# Antibody designs against a PilZ domain-containing protein

The target is a PilZ domain-containing protein from Brevundimonas sp.: MRGTDNRRRERPRIAVTAQIVHGPMKETHAVVVRNMHEGGAKVRLTSTRGVMLSGPVILKLTTEERHCTVVWQAGDEVGLRFSQQS

The starting antibody Fv, numbered sequentially along each chain, is: VH: EVQLEESGPELVKPGASVKISCKASGYTFTGYLMNWLRQKPGQGLEWIGWVVLSVTNYNEKFKDKATLTADTSSSIVYMHLSSLTSDDNAVYFCTRTDGGSNLAYWGEGTLLTVSS VL: DILMTQTPLSLPVSLGDQASISCRSSQSLEHDFFPPDLEWYLQKPGQSPTLLIYKVSNRASGVPDRFSGSGSGTDFTLKISRVEAEDLGVYYCFQDLHDRFTFGAGTKLEVK

All structures and outcomes here are model predictions, not experimental results.

## The interface rim and target Arg34

Each design is built on and compared with the template, the best sequence so far, initially the starting Fv. The first combines VH Thr30Ser with VL Asp32Ile, where the old residues graze target Val16 and Trp72, respectively. With these replacements introduced, predicted affinity holds steady. The pose shifts and neither new residue makes a lasting contact, suggesting that the original ones contribute little. The template stays.

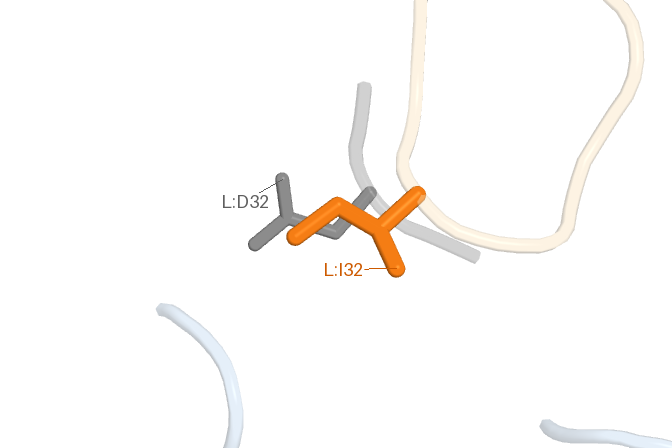
VL Asp32Ile with the old binder overlaid on the new pose, old side chain gray and new orange; target residues, blue in other close-ups, are too distant to appear. Throughout, dashed lines are the polar contacts of just the one model drawn; the discussion ignores those that don't recur across predictions.

Next comes VL Pro35Ala/Asp96Ile. VL Pro35 brushes target His37, while VL Asp96 forms a salt bridge with target Arg34. In this variant, the predicted hold on the target is weaker, so the template is kept. No reliable pose emerges. Isoleucine cannot pair with arginine's charge, and alanine loosens a loop that proline restrains, so either could be responsible.

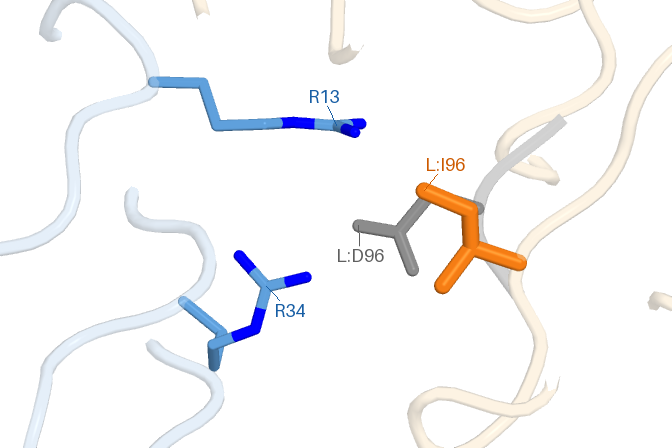
VL Asp96Ile with target Arg13 and Arg34.

VL Asn58Ala alters a CDR-L2 residue with no stable target contact. If the binder takes it on, engagement will likely be preserved. The alanine also stays clear of the target, though the pose moves and VL Phe33 picks up target Leu80. The amide appears dispensable, but removing it earns no change of template.

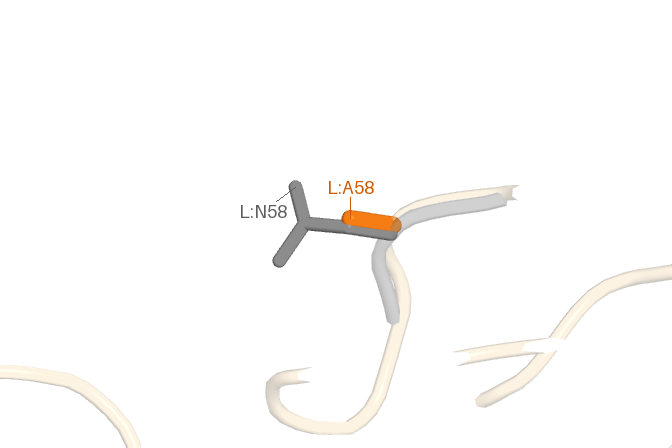
VL Asn58Ala, with the old binder overlaid on the new pose and no target residue near enough to draw.

## The aromatic contacts and neighbouring loops

In VL Glu30Asn/Phe34Tyr, the original glutamate has no settled partner, whereas the phenylalanine rests against target Asn35, His37, Gly40, Ala41 and Lys42. The mutant is predicted to bind less avidly than the template and is set aside. Its placement is uncertain. The added hydroxyl may suit that patch poorly, or losing the glutamate may affect the loop indirectly.

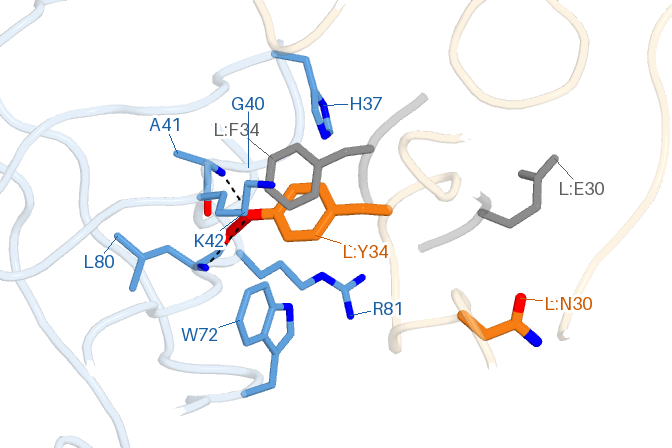
VL Glu30Asn/Phe34Tyr with target residues including His37, Gly40, Ala41 and Lys42.

VH Trp50Lys, paired with VL Asn58Gln, replaces a ring that lies against target Val32, Arg34 and Arg44; the VL asparagine has no regular contact. The pair is worth a look because it impairs predicted binding, and the template stands. No dependable pose results. Since alanine is tolerated at VL 58, suspicion falls on the lysine, which removes a broad packing surface and brings positive charge toward the target's arginines.

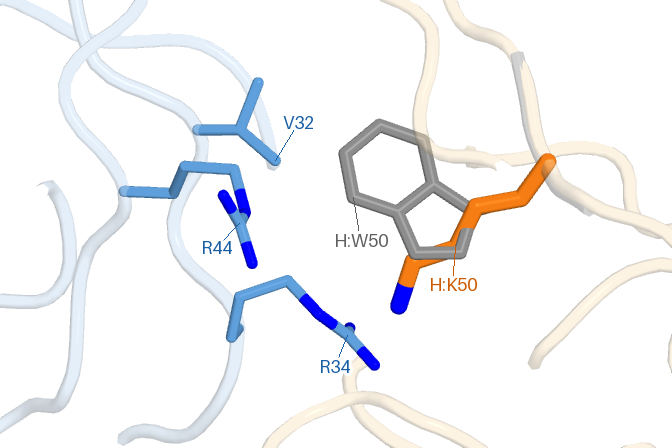
VH Trp50Lys, laid onto the earlier pose, with target Val32, Arg34 and Arg44.

VL Phe34Trp/Phe101Asp enlarges the ring on the target patch spanning Asn35 to Lys42 and replaces a phenylalanine that skims target Arg34. With both introduced, computed affinity stays level, as does the choice of template. In a shifted pose, the tryptophan keeps the patch except for target Lys42, and the aspartate forms a salt bridge with target Arg34. VH Asn57 and VL His98 gain packing on target Arg44 and Ala74, respectively, while VH Leu33 leaves target Arg34. Gains and losses may cancel.

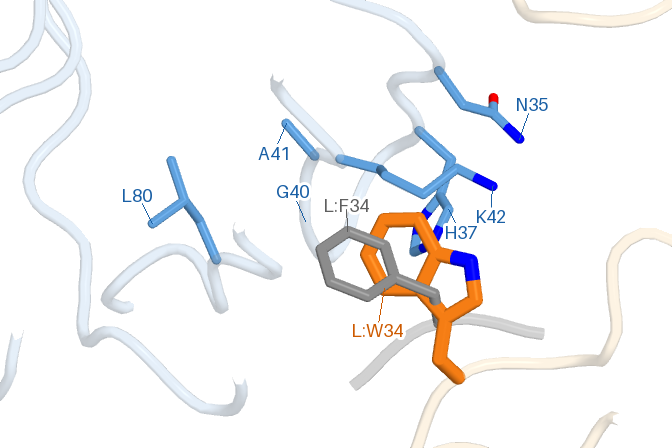
VL Phe34Trp with target Asn35, His37, Gly40, Ala41 and Lys42, the old binder overlaid on the new pose.

VH Gly31Pro/Gly100Ala replaces a glycine lightly touching target Ile14, Ala15 and Val16 and another whose backbone hydrogen-bonds to target Arg34. The variant's modelled hold is essentially unchanged, and it is not adopted. The pose adjusts, with the proline against target Val16 and the alanine just reaching target Arg13. VH Asn102 now hydrogen-bonds to target Arg34, perhaps making up for the lost backbone bond.

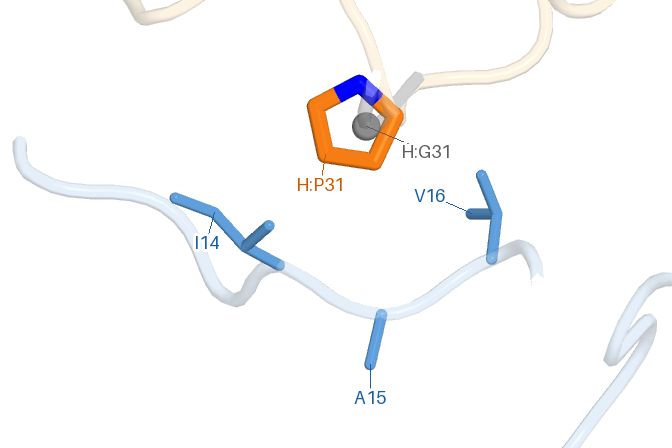
VH Gly31Pro with target Ile14, Ala15 and Val16.

VL Phe33His/Phe34Ile changes adjacent rings, the first lying on target Val71 and Arg81, the second on the patch around target His37. If the binder takes on both, engagement will likely be impaired, so the template remains. The complex cannot be placed with confidence. Histidine is more polar and isoleucine lacks a flat face, and either could undermine this loop's packing.

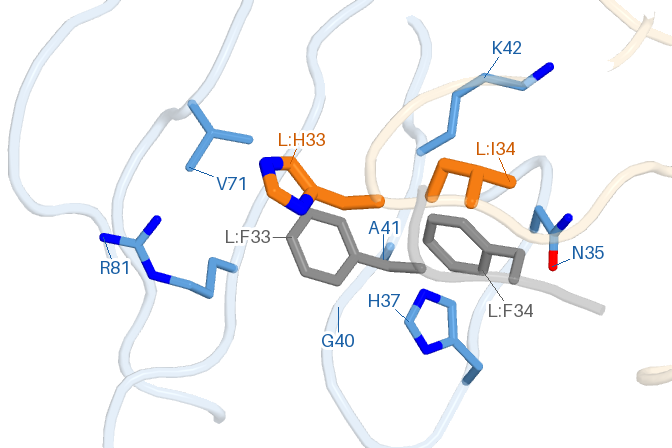
VL Phe33His/Phe34Ile with target residues including His37, Lys42, Val71 and Arg81.

## Around target Arg34, Asn35 and His37

VH Leu33Ser with VL Pro35Tyr replaces a leucine packed against target Arg34 and the proline at the edge of target His37. This mutant is expected to bind less avidly than the template and is dropped. Without a trustworthy pose, the cause is open: serine offers the arginine little packing surface, while tyrosine adds bulk and removes a backbone restraint.

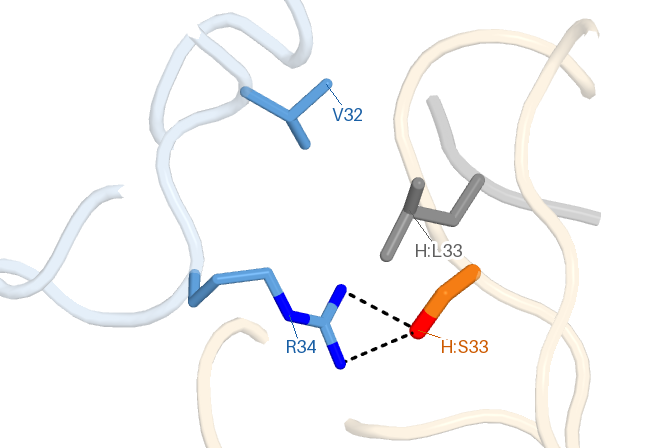
VH Leu33Ser with target Val32 and Arg34.

VL Lys55His changes a residue in glancing contact with target Asn35. Taken alone, it doesn't move predicted binding, and the template is retained. The pose shifts, but histidine makes the same faint contact, suggesting that lysine's length and charge matter little in this template.

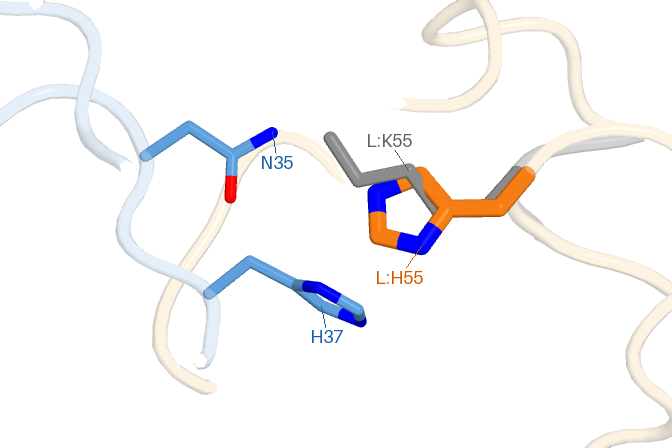
VL Lys55His with target Asn35 and His37, the old binder overlaid on the new pose.

VL Pro35Tyr/Asp96Gln again replaces the proline near target His37 and the aspartate paired with target Arg34. With these introduced, predicted affinity falls, and the design is discarded. No convincing pose is found. Glutamine can hydrogen-bond but lacks the charge for a salt bridge. However, both replacements of VL Asp96 come with a change at VL Pro35, so the aspartate's importance remains an inference.

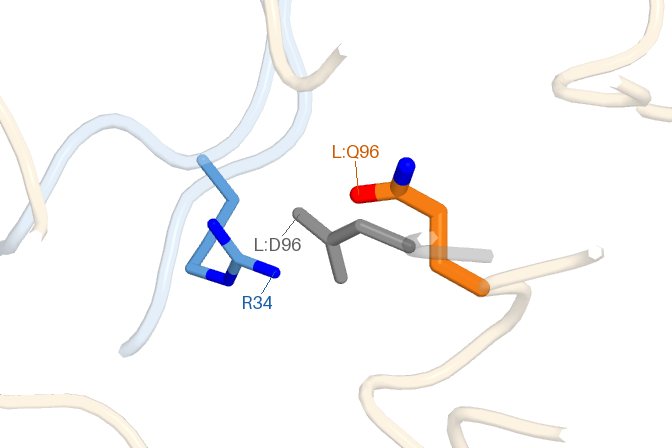
VL Asp96Gln with target Arg34.

VH Thr30Leu/Leu33Pro alters the threonine grazing target Val16 and the leucine on target Arg34. In this variant, the computed hold is weaker, leaving the template in place. The pose is unresolved. Proline, like serine earlier, shortens the reach of VH 33 and may also distort the backbone, although the bulkier residue at VH 30 could contribute.

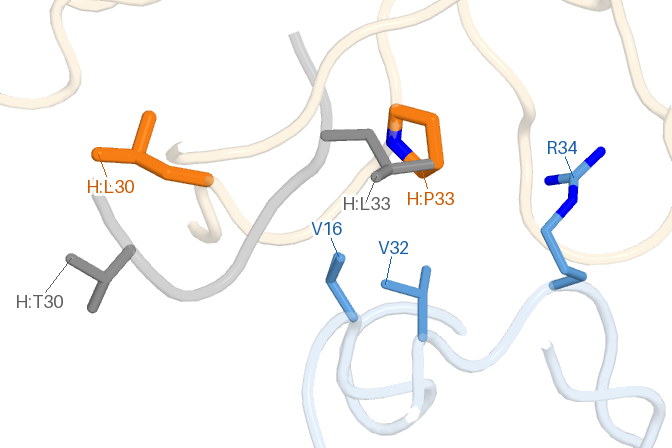
VH Thr30Leu/Leu33Pro with target Val16, Val32 and Arg34.

## Around target Arg44

VH Asn57His replaces a CDR-H2 residue that only just reaches target Arg44. If the binder takes it on, engagement will likely be enhanced, and this design becomes the template. In the shifted pose, histidine packs against that arginine. As the sole replacement it earns the credit, plausibly because a flat ring gives arginine more surface to rest on than a small amide does.

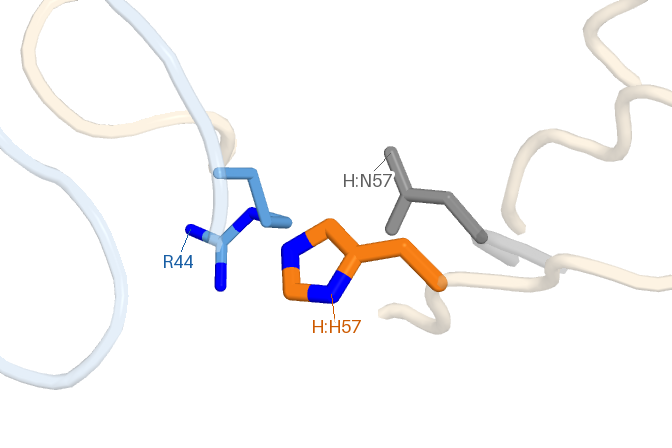
VH Asn57His with target Arg44.

VH Trp50Tyr is combined with VL His98Phe. The tryptophan covers target Val32, Arg34 and Arg44, and the histidine now touches target Ala74 and hydrogen-bonds to target Glu77. The mutant is predicted to bind less avidly than the template and is not kept. Tyrosine retains only target Arg34, while phenylalanine contacts target Trp72 and Ala74 but cannot bond to the glutamate. VH Leu33 loses target Arg34, and VL Phe33 its backbone bond to target His37. These losses apparently outweigh a new hydrogen bond from VH His57 to target Arg44 and packing of VL Phe33 on target Leu80.

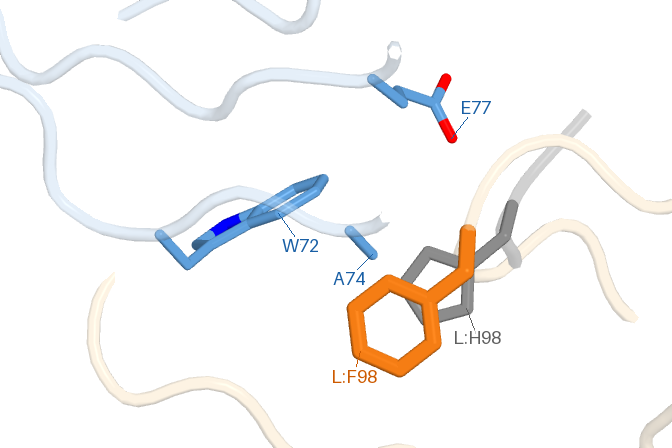
VL His98Phe with target Trp72, Ala74 and Glu77.

## The CDR1 and CDR3 loops

VH Gly31Asn with VL Asp37Tyr replaces a glycine skimming target Val16 and an aspartate that, in this template, forms a salt bridge with target Lys42. The pair merits attention because it improves predicted binding, and both replacements enter the template. Tyrosine lies against target Asn35, and asparagine brushes target Ile14 and Val16. As the pose shifts, VL Asp32 gains a backbone hydrogen bond to target Trp72, and VL Phe33 settles against target His37 and Gly39. A closer fit of CDR-L1 may outweigh the lost salt bridge, though neither replacement is tested alone.

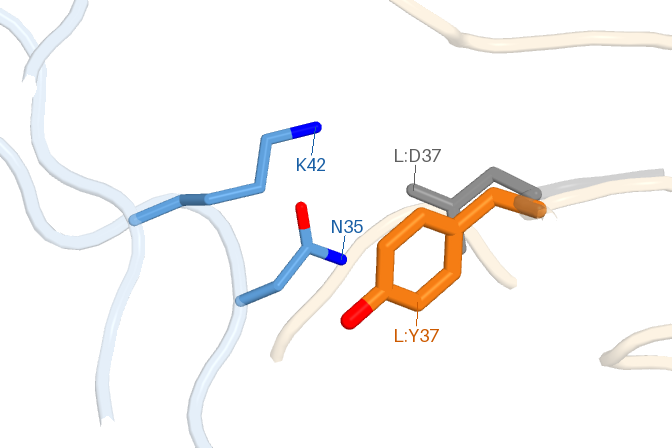
VL Asp37Tyr with target Asn35 and Lys42, the old binder overlaid on the new pose.

VH Gly99Pro accompanies VL Phe33Leu. The glycine has no persistent contact; the phenylalanine touches target His37, Gly39, Val71 and Arg81 and makes a backbone hydrogen bond to target His37. With both introduced, predicted affinity rises, giving a new template. Leucine keeps that bond and the packing on target Val71 and Arg81, while proline grazes target Glu10, Arg11 and Arg13.

In the altered pose, VL Asp32 forms a salt bridge with target Arg81 and VL Tyr37 hydrogen-bonds to target Glu10. VL Phe34 trades target Trp72 and Gly79 for target Asn35, and VH Trp50 leaves target Arg34. Proline may stiffen CDR-H3 and leucine may let CDR-L1 reseat, but their shares cannot be separated.

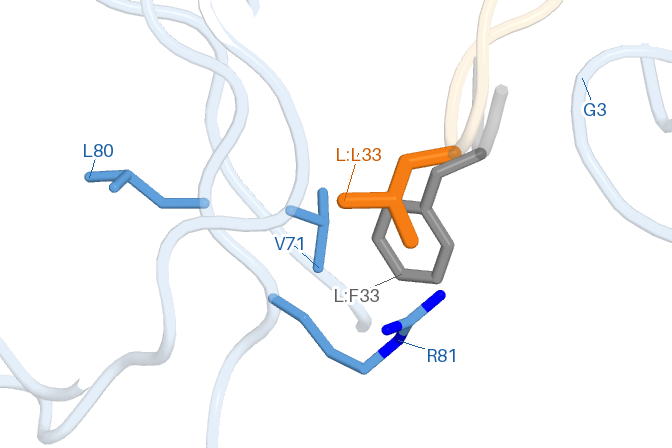
VL Phe33Leu with target Val71, Leu80 and Arg81, the old binder overlaid on the new pose.

VH Gly100Glu is paired with VL His98Asn. The glycine lightly touches target Glu10 and Asn35. The histidine packs against target Trp72 and Ala74, hydrogen-bonds to target Glu77 and makes a backbone bond with target Arg44. In this variant, the predicted hold is far weaker, so the template stays. The pose moves, leaving asparagine with backbone bonds to target Arg44 and Glu77 but without the ring's packing, and the new glutamate merely grazing target Ile14. VL Phe34 regains target Trp72, while VL Tyr37 loses target Glu10. Lost packing and an acid introduced near target Glu10 are both plausible causes.

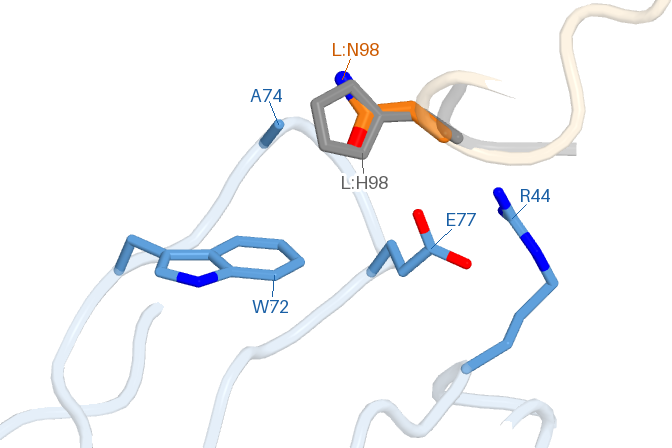
VL His98Asn with target Arg44, Trp72, Ala74 and Glu77.

## The interface as a whole

The best design carries VH Gly31Asn/Asn57His/Gly99Pro and VL Phe33Leu/Asp37Tyr. It is predicted to bind far better than the starting Fv, with moderate confidence in the modelled interface.

Its sequence is: VH: EVQLEESGPELVKPGASVKISCKASGYTFTNYLMNWLRQKPGQGLEWIGWVVLSVTHYNEKFKDKATLTADTSSSIVYMHLSSLTSDDNAVYFCTRTDPGSNLAYWGEGTLLTVSS VL: DILMTQTPLSLPVSLGDQASISCRSSQSLEHDLFPPYLEWYLQKPGQSPTLLIYKVSNRASGVPDRFSGSGSGTDFTLKISRVEAEDLGVYYCFQDLHDRFTFGAGTKLEVK

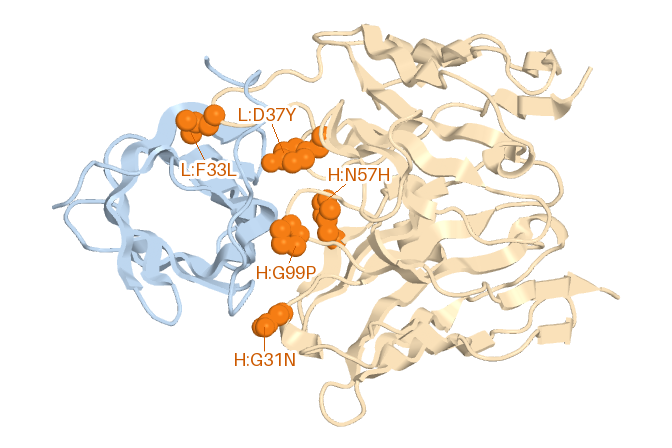
The whole final complex, with the target pale blue, the binder pale orange and side chains that differ from the start as orange spheres.

The predictions favor meeting the target's arginines with both acids and packing surfaces. VL Asp96 and Asp99 pair with target Arg34, which VH Leu33 flanks and VH Asn102 hydrogen-bonds. Target Arg44 takes VL Asp99 and the rings of VH Trp50 and His57, the latter being the only gain traced to a single replacement. VH Trp50 and Val55 cover target Val32.

In CDR-L1, the predictions favor a hydrophobic residue at VL 33 for target Val71 and Arg81, and phenylalanine, or possibly tryptophan, at VL 34 against target Asn35 and His37. Tyrosine at VL 37 can both pack on target Asn35 and hydrogen-bond to target Glu10. At VL 98, histidine similarly combines packing on target Trp72 and Ala74 with a bond to target Glu77.

The predictions argue against shrinking VH Trp50 or Leu33, neutralizing VL Asp96, replacing VL Pro35 or His98, putting tyrosine or isoleucine at VL 34, and placing glutamate at VH 100. Each warning comes from paired replacements, so it is firmer for the combinations tried than for any one position.